The starting design is an antibody Fv that sits against a largely helical face of coenzyme PQQ synthesis protein D (PqqD) from Desulfofustis.

Target: MKNTAVPVVNPDYLVEQFDNEVVLFSLNGAEVVALNQTAHLVWRLCHEDLTVQEMIDLLSDTYPGQAEEIRADVLAALEKMAEHGIIELSDGS

Starting design: VH: EVKLVESGGDLVKPGGSLKLSCAASGFNIGTHRISWVRQTPDKRLEWVATILRRSNRTYYPDSVKGRFTISRDNAKNTLYLQIDSLKSEDTAIYFCARTDKLTMDVYWGQGTSVTVSS VL: DIVMTQSPATLSVTPGDRVSLSCRASQTVVNELHWYQQKSHESPRLLIKFASTLASGIPSRFSGSGSGSDFTLSINSVEPEDVGVYYCQNDLGRIYTFGGGTKLEIK

Co-folded model of the target and the binder:
Amino acid sequence: MKNTAVPVVNPDYLVEQFDNEVVLFSLNGAEVVALNQTAHLVWRLCHEDLTVQEMIDLLSDTYPGQAEEIRADVLAALEKMAEHGIIELSDGS
Amino acid sequence: EVKLVESGGDLVKPGGSLKLSCAASGFNIGTHRISWVRQTPDKRLEWVATILRRSNRTYYPDSVKGRFTISRDNAKNTLYLQIDSLKSEDTAIYFCARTDKLTMDVYWGQGTSVTVSS
Amino acid sequence: DIVMTQSPATLSVTPGDRVSLSCRASQTVVNELHWYQQKSHESPRLLIKFASTLASGIPSRFSGSGSGSDFTLSINSVEPEDVGVYYCQNDLGRIYTFGGGTKLEIK
Repeated sequence: MKNTAVPVVNPDYLVEQFDNEVVLFSLNGAEVVALNQTAHLVWRLCHEDLTVQEMIDLLSDTYPGQAEEIRADVLAALEKMAEHGIIELSDGS
Repeated sequence: EVKLVESGGDLVKPGGSLKLSCAASGFNIGTHRISWVRQTPDKRLEWVATILRRSNRTYYPDSVKGRFTISRDNAKNTLYLQIDSLKSEDTAIYFCARTDKLTMDVYWGQGTSVTVSS
Repeated sequence: DIVMTQSPATLSVTPGDRVSLSCRASQTVVNELHWYQQKSHESPRLLIKFASTLASGIPSRFSGSGSGSDFTLSINSVEPEDVGVYYCQNDLGRIYTFGGGTKLEIK
């Protein structure tokens, strides 16, 4: 996953909550994806037109005690969401 | 210190146009999400436009889409709201607000008054 | 759009009272629900972010609770300076909607 890629949220998902998890499901019911707390935060930032690197930098500045874990957690969340069609990655320009 | 100052509010007739300004200081408006929010005479708050920090991508509610255009001039550090085809329901105090979806650091201007009256 | 419904519309209280303001969303907003205070002739001021986190500089007598679609703003002991209108606001996704507000008055 390139650091210059820009995640863009697919608007066809509905957001629900189950216990402490955010659940996204397609309007036609074909995909159901649970997001843990970190993945939910990453999904929230995908509405900001940030590059992957900008997102990591912003989170690292905001949560400096977790900076070493943030890159891996962001990449894992983005890969999961992209795999399930929740986001699409576009080239930054 | 972060400051936002709106201007350009006026008394206008239905069908007219108006351009509001929001002068920013203490930060670069090109690096932040900025929105316009209006408050109608009944004290309801309504979001009416957003411009994103990096891409200049813009978003509007359906109620104003096609009539409202948010823009910014980074060299002047100024945000704009162009309002076309003015309606009586556009009568409101218009605020610009810097928001941040991660931290929820929020800064509001003092607002500028728009009155649409025959 | 997500509709935010606040109740009561007006709340008249005596200083020292404990009060609770209700906000309901027409569908889940998870914890992406924020509370603002607006005093007369002022811009809105953020009180509570993410349902329950106190904003910087806000007195500890303010608190927020709830998640999903039902939220509460509480004021432990109302002070005369708390007079104003209180709004809940969601920012789930790209659409922002505000509740209609609760006006807090001193008797």

No experiment stands behind these structures or binding outcomes; all are predictions. Numbering is sequential along each chain, and residues not marked heavy-chain or light-chain belong to the target.

Heavy-chain R33, R54 and R57 form salt bridges with E48, E54 and D49, respectively, while heavy-chain L102 rests against L58, L59 and T62. The target's R44 is surrounded by light-chain E32, F50 and D91 and by heavy-chain K101. Light-chain T28 and V30 reach the strand carrying E16 and Q17. Each step alters the template, meaning the best design so far.

Problem: With heavy-chain R53K, R57K and K101Y, is binding tightened or loosened?

Solution: Greatly loosened, by the prediction. In the template, these positions touch L50, pair with D49, and contact R44 and E48, respectively. The variant cannot be placed reliably, so contacts cannot tell us which substitution is responsible.

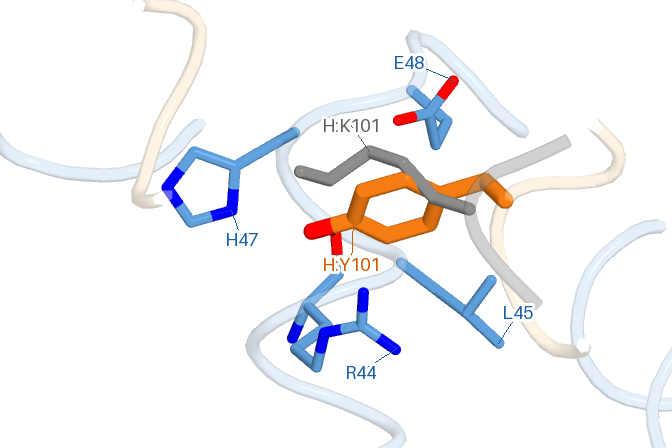
Heavy-chain K101Y near R44 and E48, with the old side chain gray, the new one orange and target residues blue. The close-ups each come from a single predicted structure, whose polar contacts are dashed; the text counts only contacts that most of the models share.

Problem: Would heavy-chain Y59I and L102R be worth keeping?

Solution: Not especially; predicted binding barely changes. Heavy-chain position 59 gives up only a faint contact with D49. The arginine still lies against L58 and L59 and hydrogen-bonds to T62, suggesting that its hydrocarbon stem can stand in for leucine. The template stays.

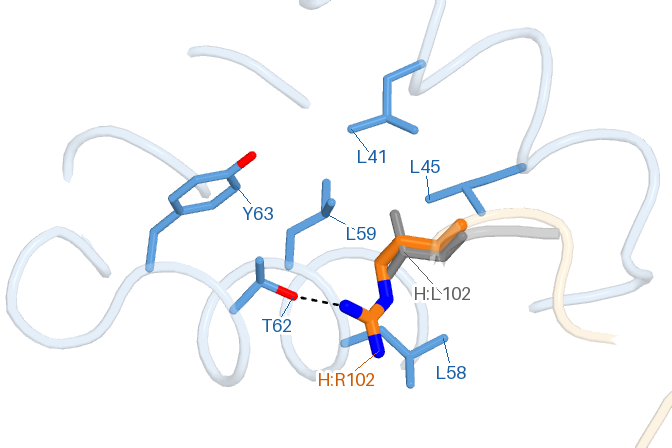
Heavy-chain L102R beside L58, L59 and T62.

Problem: Is the variant with heavy-chain R54F and S55R worse at binding than the template?

Solution: No, it is predicted to be better, and it becomes the template. Heavy-chain R54 bonds to the D49 backbone and pairs with E54. In the variant, heavy-chain R55 takes over both jobs and also pairs with D49, while the phenylalanine covers L50 and E54. The benefit plausibly comes from adding nonpolar contact while preserving charge pairing.

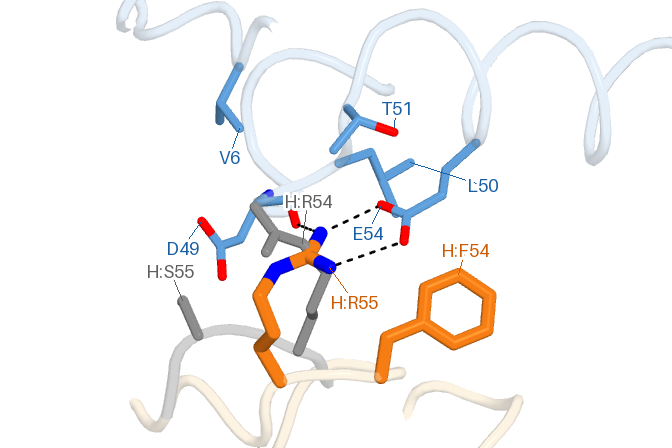
Heavy-chain R54F and S55R near D49, L50 and E54.

Problem: Could heavy-chain L52V and R53K give a tighter hold?

Solution: No, the modelled hold is looser. The shorter valine only grazes E48, and the lysine loses the arginine's contact with L50 and most of that with L58. Heavy-chain R55 also loses its salt bridge to D49, and light-chain R94 its bond to the H47 backbone. Which loss matters is unclear, and neither substitution is kept.

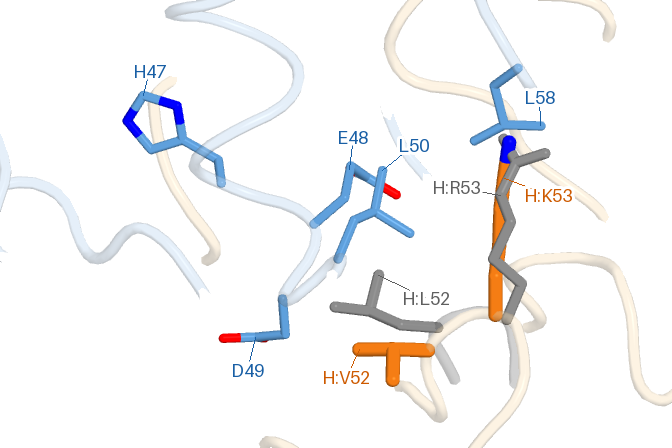
Heavy-chain L52V and R53K near E48, L50 and L58.

Problem: A quick check on heavy-chain L52Y and R55N with light-chain V30N: gain, loss or wash?

Solution: A large predicted loss. The replaced residues touch E48, pair with D49 and E54, and lie against V15 and Q17, respectively. Removing a positive charge beside two acids may hurt, but no dependable structure emerges to test that idea.

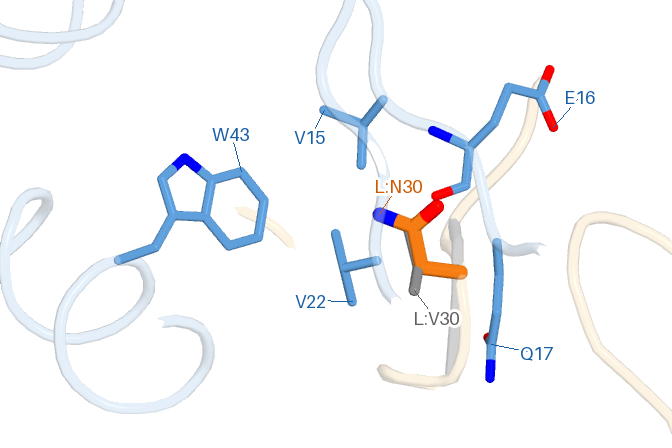
Light-chain V30N, laid onto the template's pose, near V15 and Q17.

Problem: With light-chain T28I and E32D, is binding tightened or loosened?

Solution: Seemingly neither, as computed, so the template stays. Isoleucine keeps the contact with E16 and adds V15. Aspartate lies less closely against R44 than glutamate does, but retains that salt bridge and the hydrogen bond to H40. Charge appears to matter more than length here.

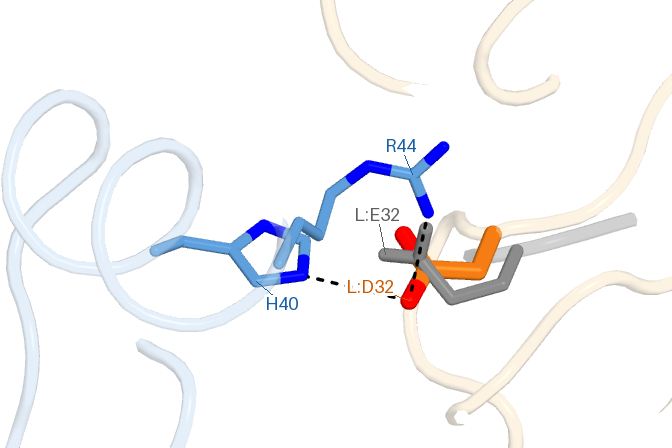
Light-chain E32D with H40 and R44.

Problem: If light-chain E32Y and F50V were adopted, would they be worth keeping?

Solution: No, predicted binding declines. Tyrosine preserves the contacts with H40 and R44 but cannot form a salt bridge, and valine loses the phenylalanine's contact with R44. That arginine probably favors an acid and a ring beside it, though this step cannot separate the two.

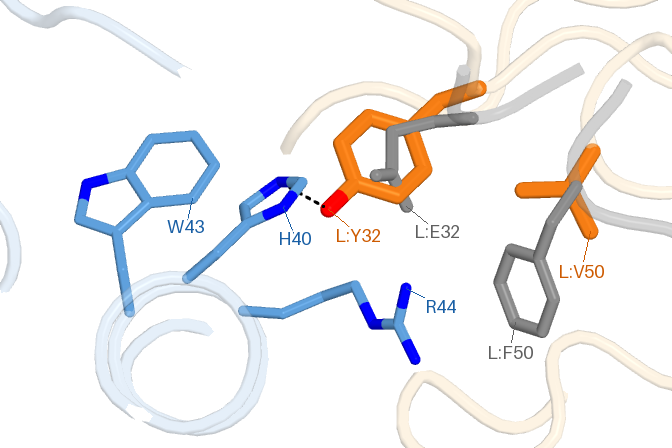
Light-chain E32Y and F50V near H40, W43 and R44.

Problem: Is the variant with heavy-chain R53Q and L102V and light-chain E32D worse than the template?

Solution: No, its computed binding is better, and all three carry forward. Valine keeps the leucine's contacts with L41, L45 and L59 and adds L58, T62 and Y63, perhaps because a compact side chain seats better between these helices. The glutamine only brushes L58, leaving L50, while the aspartate keeps the R44 salt bridge but drops the H40 bond. No substitution can take sole credit.

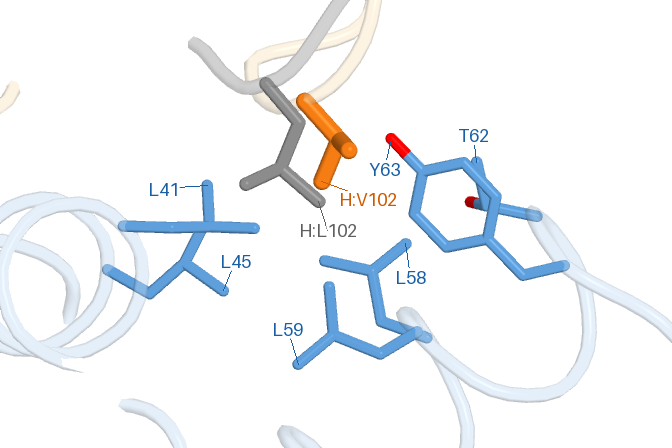
Heavy-chain L102V among L41, L45, L58, L59, T62 and Y63.

Problem: Could heavy-chain Y59H and light-chain V30S tighten the hold?

Solution: No, the expected hold stays similar, and neither is kept. Histidine loses the tyrosine's hydrogen bond to the D49 backbone. Serine stays against V15 but trades Q17 for E16, while light-chain N31 picks up Q17. These shifts may offset one another.

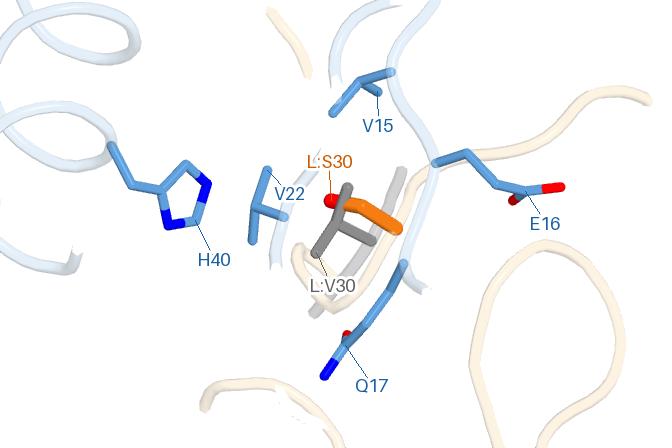
Light-chain V30S beside V15, E16 and Q17.

Problem: Consider light-chain F50D and R94E: gain, loss or wash?

Solution: A predicted loss. Aspartate replaces the ring's contact with R44 by a salt bridge. Glutamate, however, forfeits the arginine's bond to the H47 backbone and its salt bridge to D49. An acid is probably unwelcome so near E48 and D49, although losing the ring may also count.

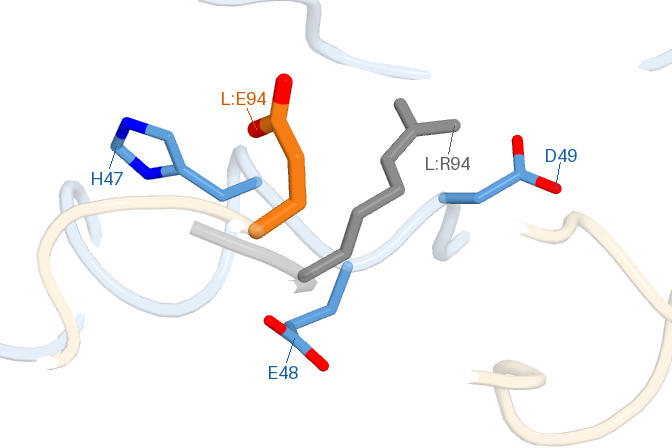
Light-chain R94E near H47, E48 and D49.

Problem: With light-chain N31D and R94G, is binding tightened or loosened?

Solution: Loosened, going by the model. Where asparagine only skims Q17 and H40, aspartate pairs with R44. Glycine loses the arginine's links to H47 and D49, and light-chain D91 ends up near the like-charged E48. These costs seem to outweigh the new salt bridge.

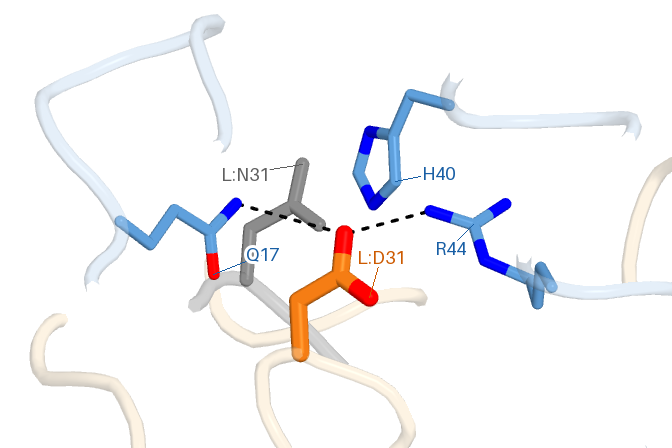
Light-chain N31D with Q17, H40 and R44.

Problem: Would heavy-chain F54R and V102L with light-chain N31D be worth adopting?

Solution: No, predicted binding declines sharply. The arginine finds D61 but gives up the ring's contacts with L50 and L58, and the leucine misses Y63. The aspartate again pairs with R44, while light-chain R94 loses its salt bridge to D49. Poorer nonpolar fit is a plausible contributor.

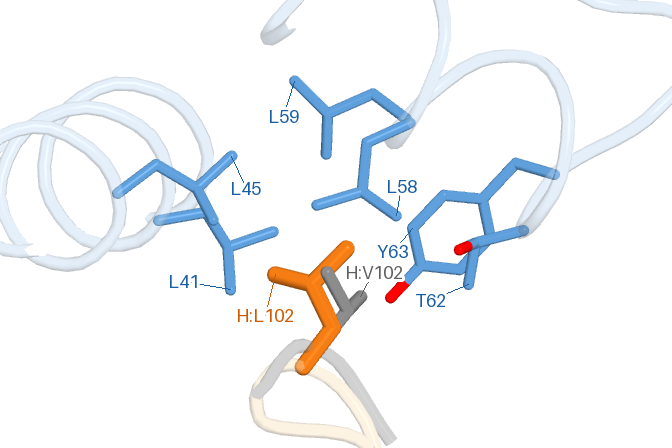
Heavy-chain V102L near L58, L59, T62 and Y63.

Problem: Is the variant with heavy-chain K101E and light-chain V30Y worse than the template?

Solution: Yes, it is predicted to be far worse. Lysine touches E48 and makes a backbone hydrogen bond with R44, whereas glutamate lies against L58, possibly repelled by E48. The bulky tyrosine keeps V15 but exchanges Q17 for W43. Either could be shifting how the antibody sits.

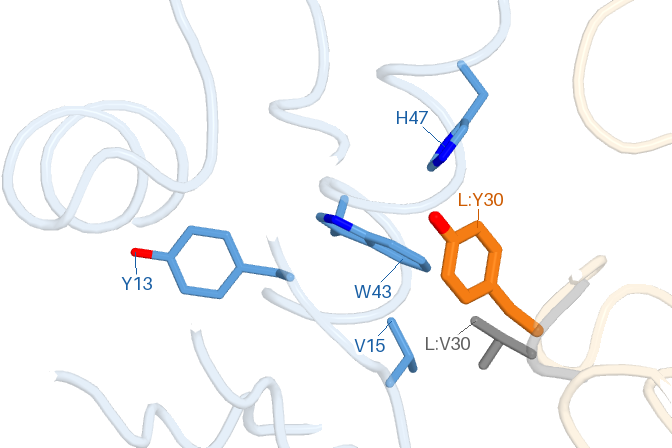
Light-chain V30Y near V15 and W43, with the template laid onto the variant's pose.

Problem: Could light-chain N31T, F50Y and R94Y give a tighter hold?

Solution: No, the computed hold is looser. Threonine settles against Q17, and light-chain Y50 adds a hydrogen bond to R44 while keeping the ring contact. But light-chain Y94 makes neither the H47 backbone bond nor the D49 salt bridge. Every step replacing this arginine has fared worse, which suggests that it matters, though none changes it alone.

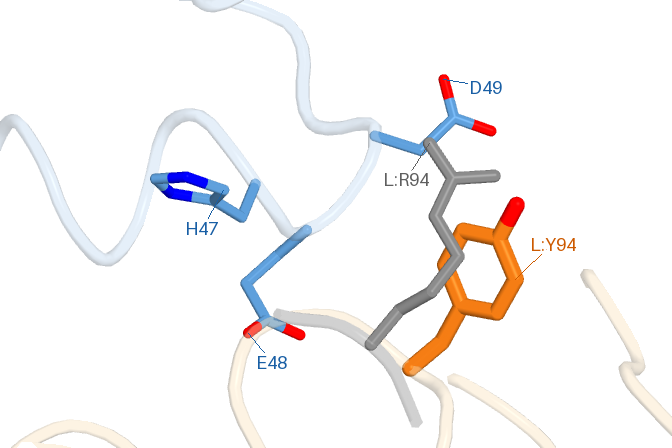
Light-chain R94Y beside H47, E48 and D49.

Problem: A quick check on heavy-chain N56G and K101V: gain, loss or wash?

Solution: A predicted gain, and both join the template. Valine loses the lysine's backbone bond with R44 but keeps E48, adds L45 and removes a positive charge near R44. Heavy-chain position 56 makes no lasting contact before or after. Still, glycine may let its loop adjust, since heavy-chain Q53 now bonds to the E48 backbone and touches L50. Either substitution may contribute.

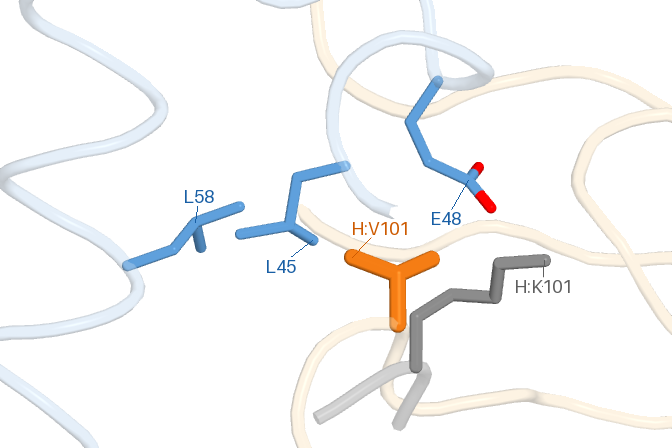
Heavy-chain K101V near L45, E48 and L58.

The best design overall carries heavy-chain R53Q, R54F, S55R, N56G, K101V and L102V with light-chain E32D. Its interface is modelled with confidence, and it is predicted to bind far better than the start.

Final design: VH: EVKLVESGGDLVKPGGSLKLSCAASGFNIGTHRISWVRQTPDKRLEWVATILQFRGRTYYPDSVKGRFTISRDNAKNTLYLQIDSLKSEDTAIYFCARTDVVTMDVYWGQGTSVTVSS VL: DIVMTQSPATLSVTPGDRVSLSCRASQTVVNDLHWYQQKSHESPRLLIKFASTLASGIPSRFSGSGSGSDFTLSINSVEPEDVGVYYCQNDLGRIYTFGGGTKLEIK

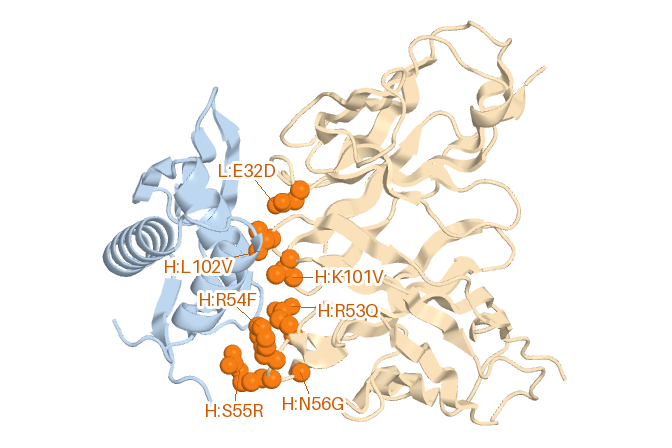
The final complex, with the target pale blue, the binder pale orange and side chains that differ from the start as orange spheres.

For this target, the predictions favor compact nonpolar side chains at heavy-chain 101 and 102, against L45 and the L58 to Y63 patch, and an aromatic ring at heavy-chain 54 over L50 and L58. They favor arginines at heavy-chain 33, 55 and 57 facing E48 and D49, with glutamine at heavy-chain 53 bonding to the nearby backbone. R44 appears best served by an acid at light-chain 32 and a ring at light-chain 50, with light-chain L92 alongside. Small residues at light-chain 30 suit the strand around V15.

Because substitutions come in groups, the cautions are inferences. The predictions argue against glutamate or tyrosine at heavy-chain 101, against removing the charge at heavy-chain 55 or light-chain 32, and against replacing heavy-chain L52. They also favor keeping light-chain R94, even though it is not among the final model's main contacts.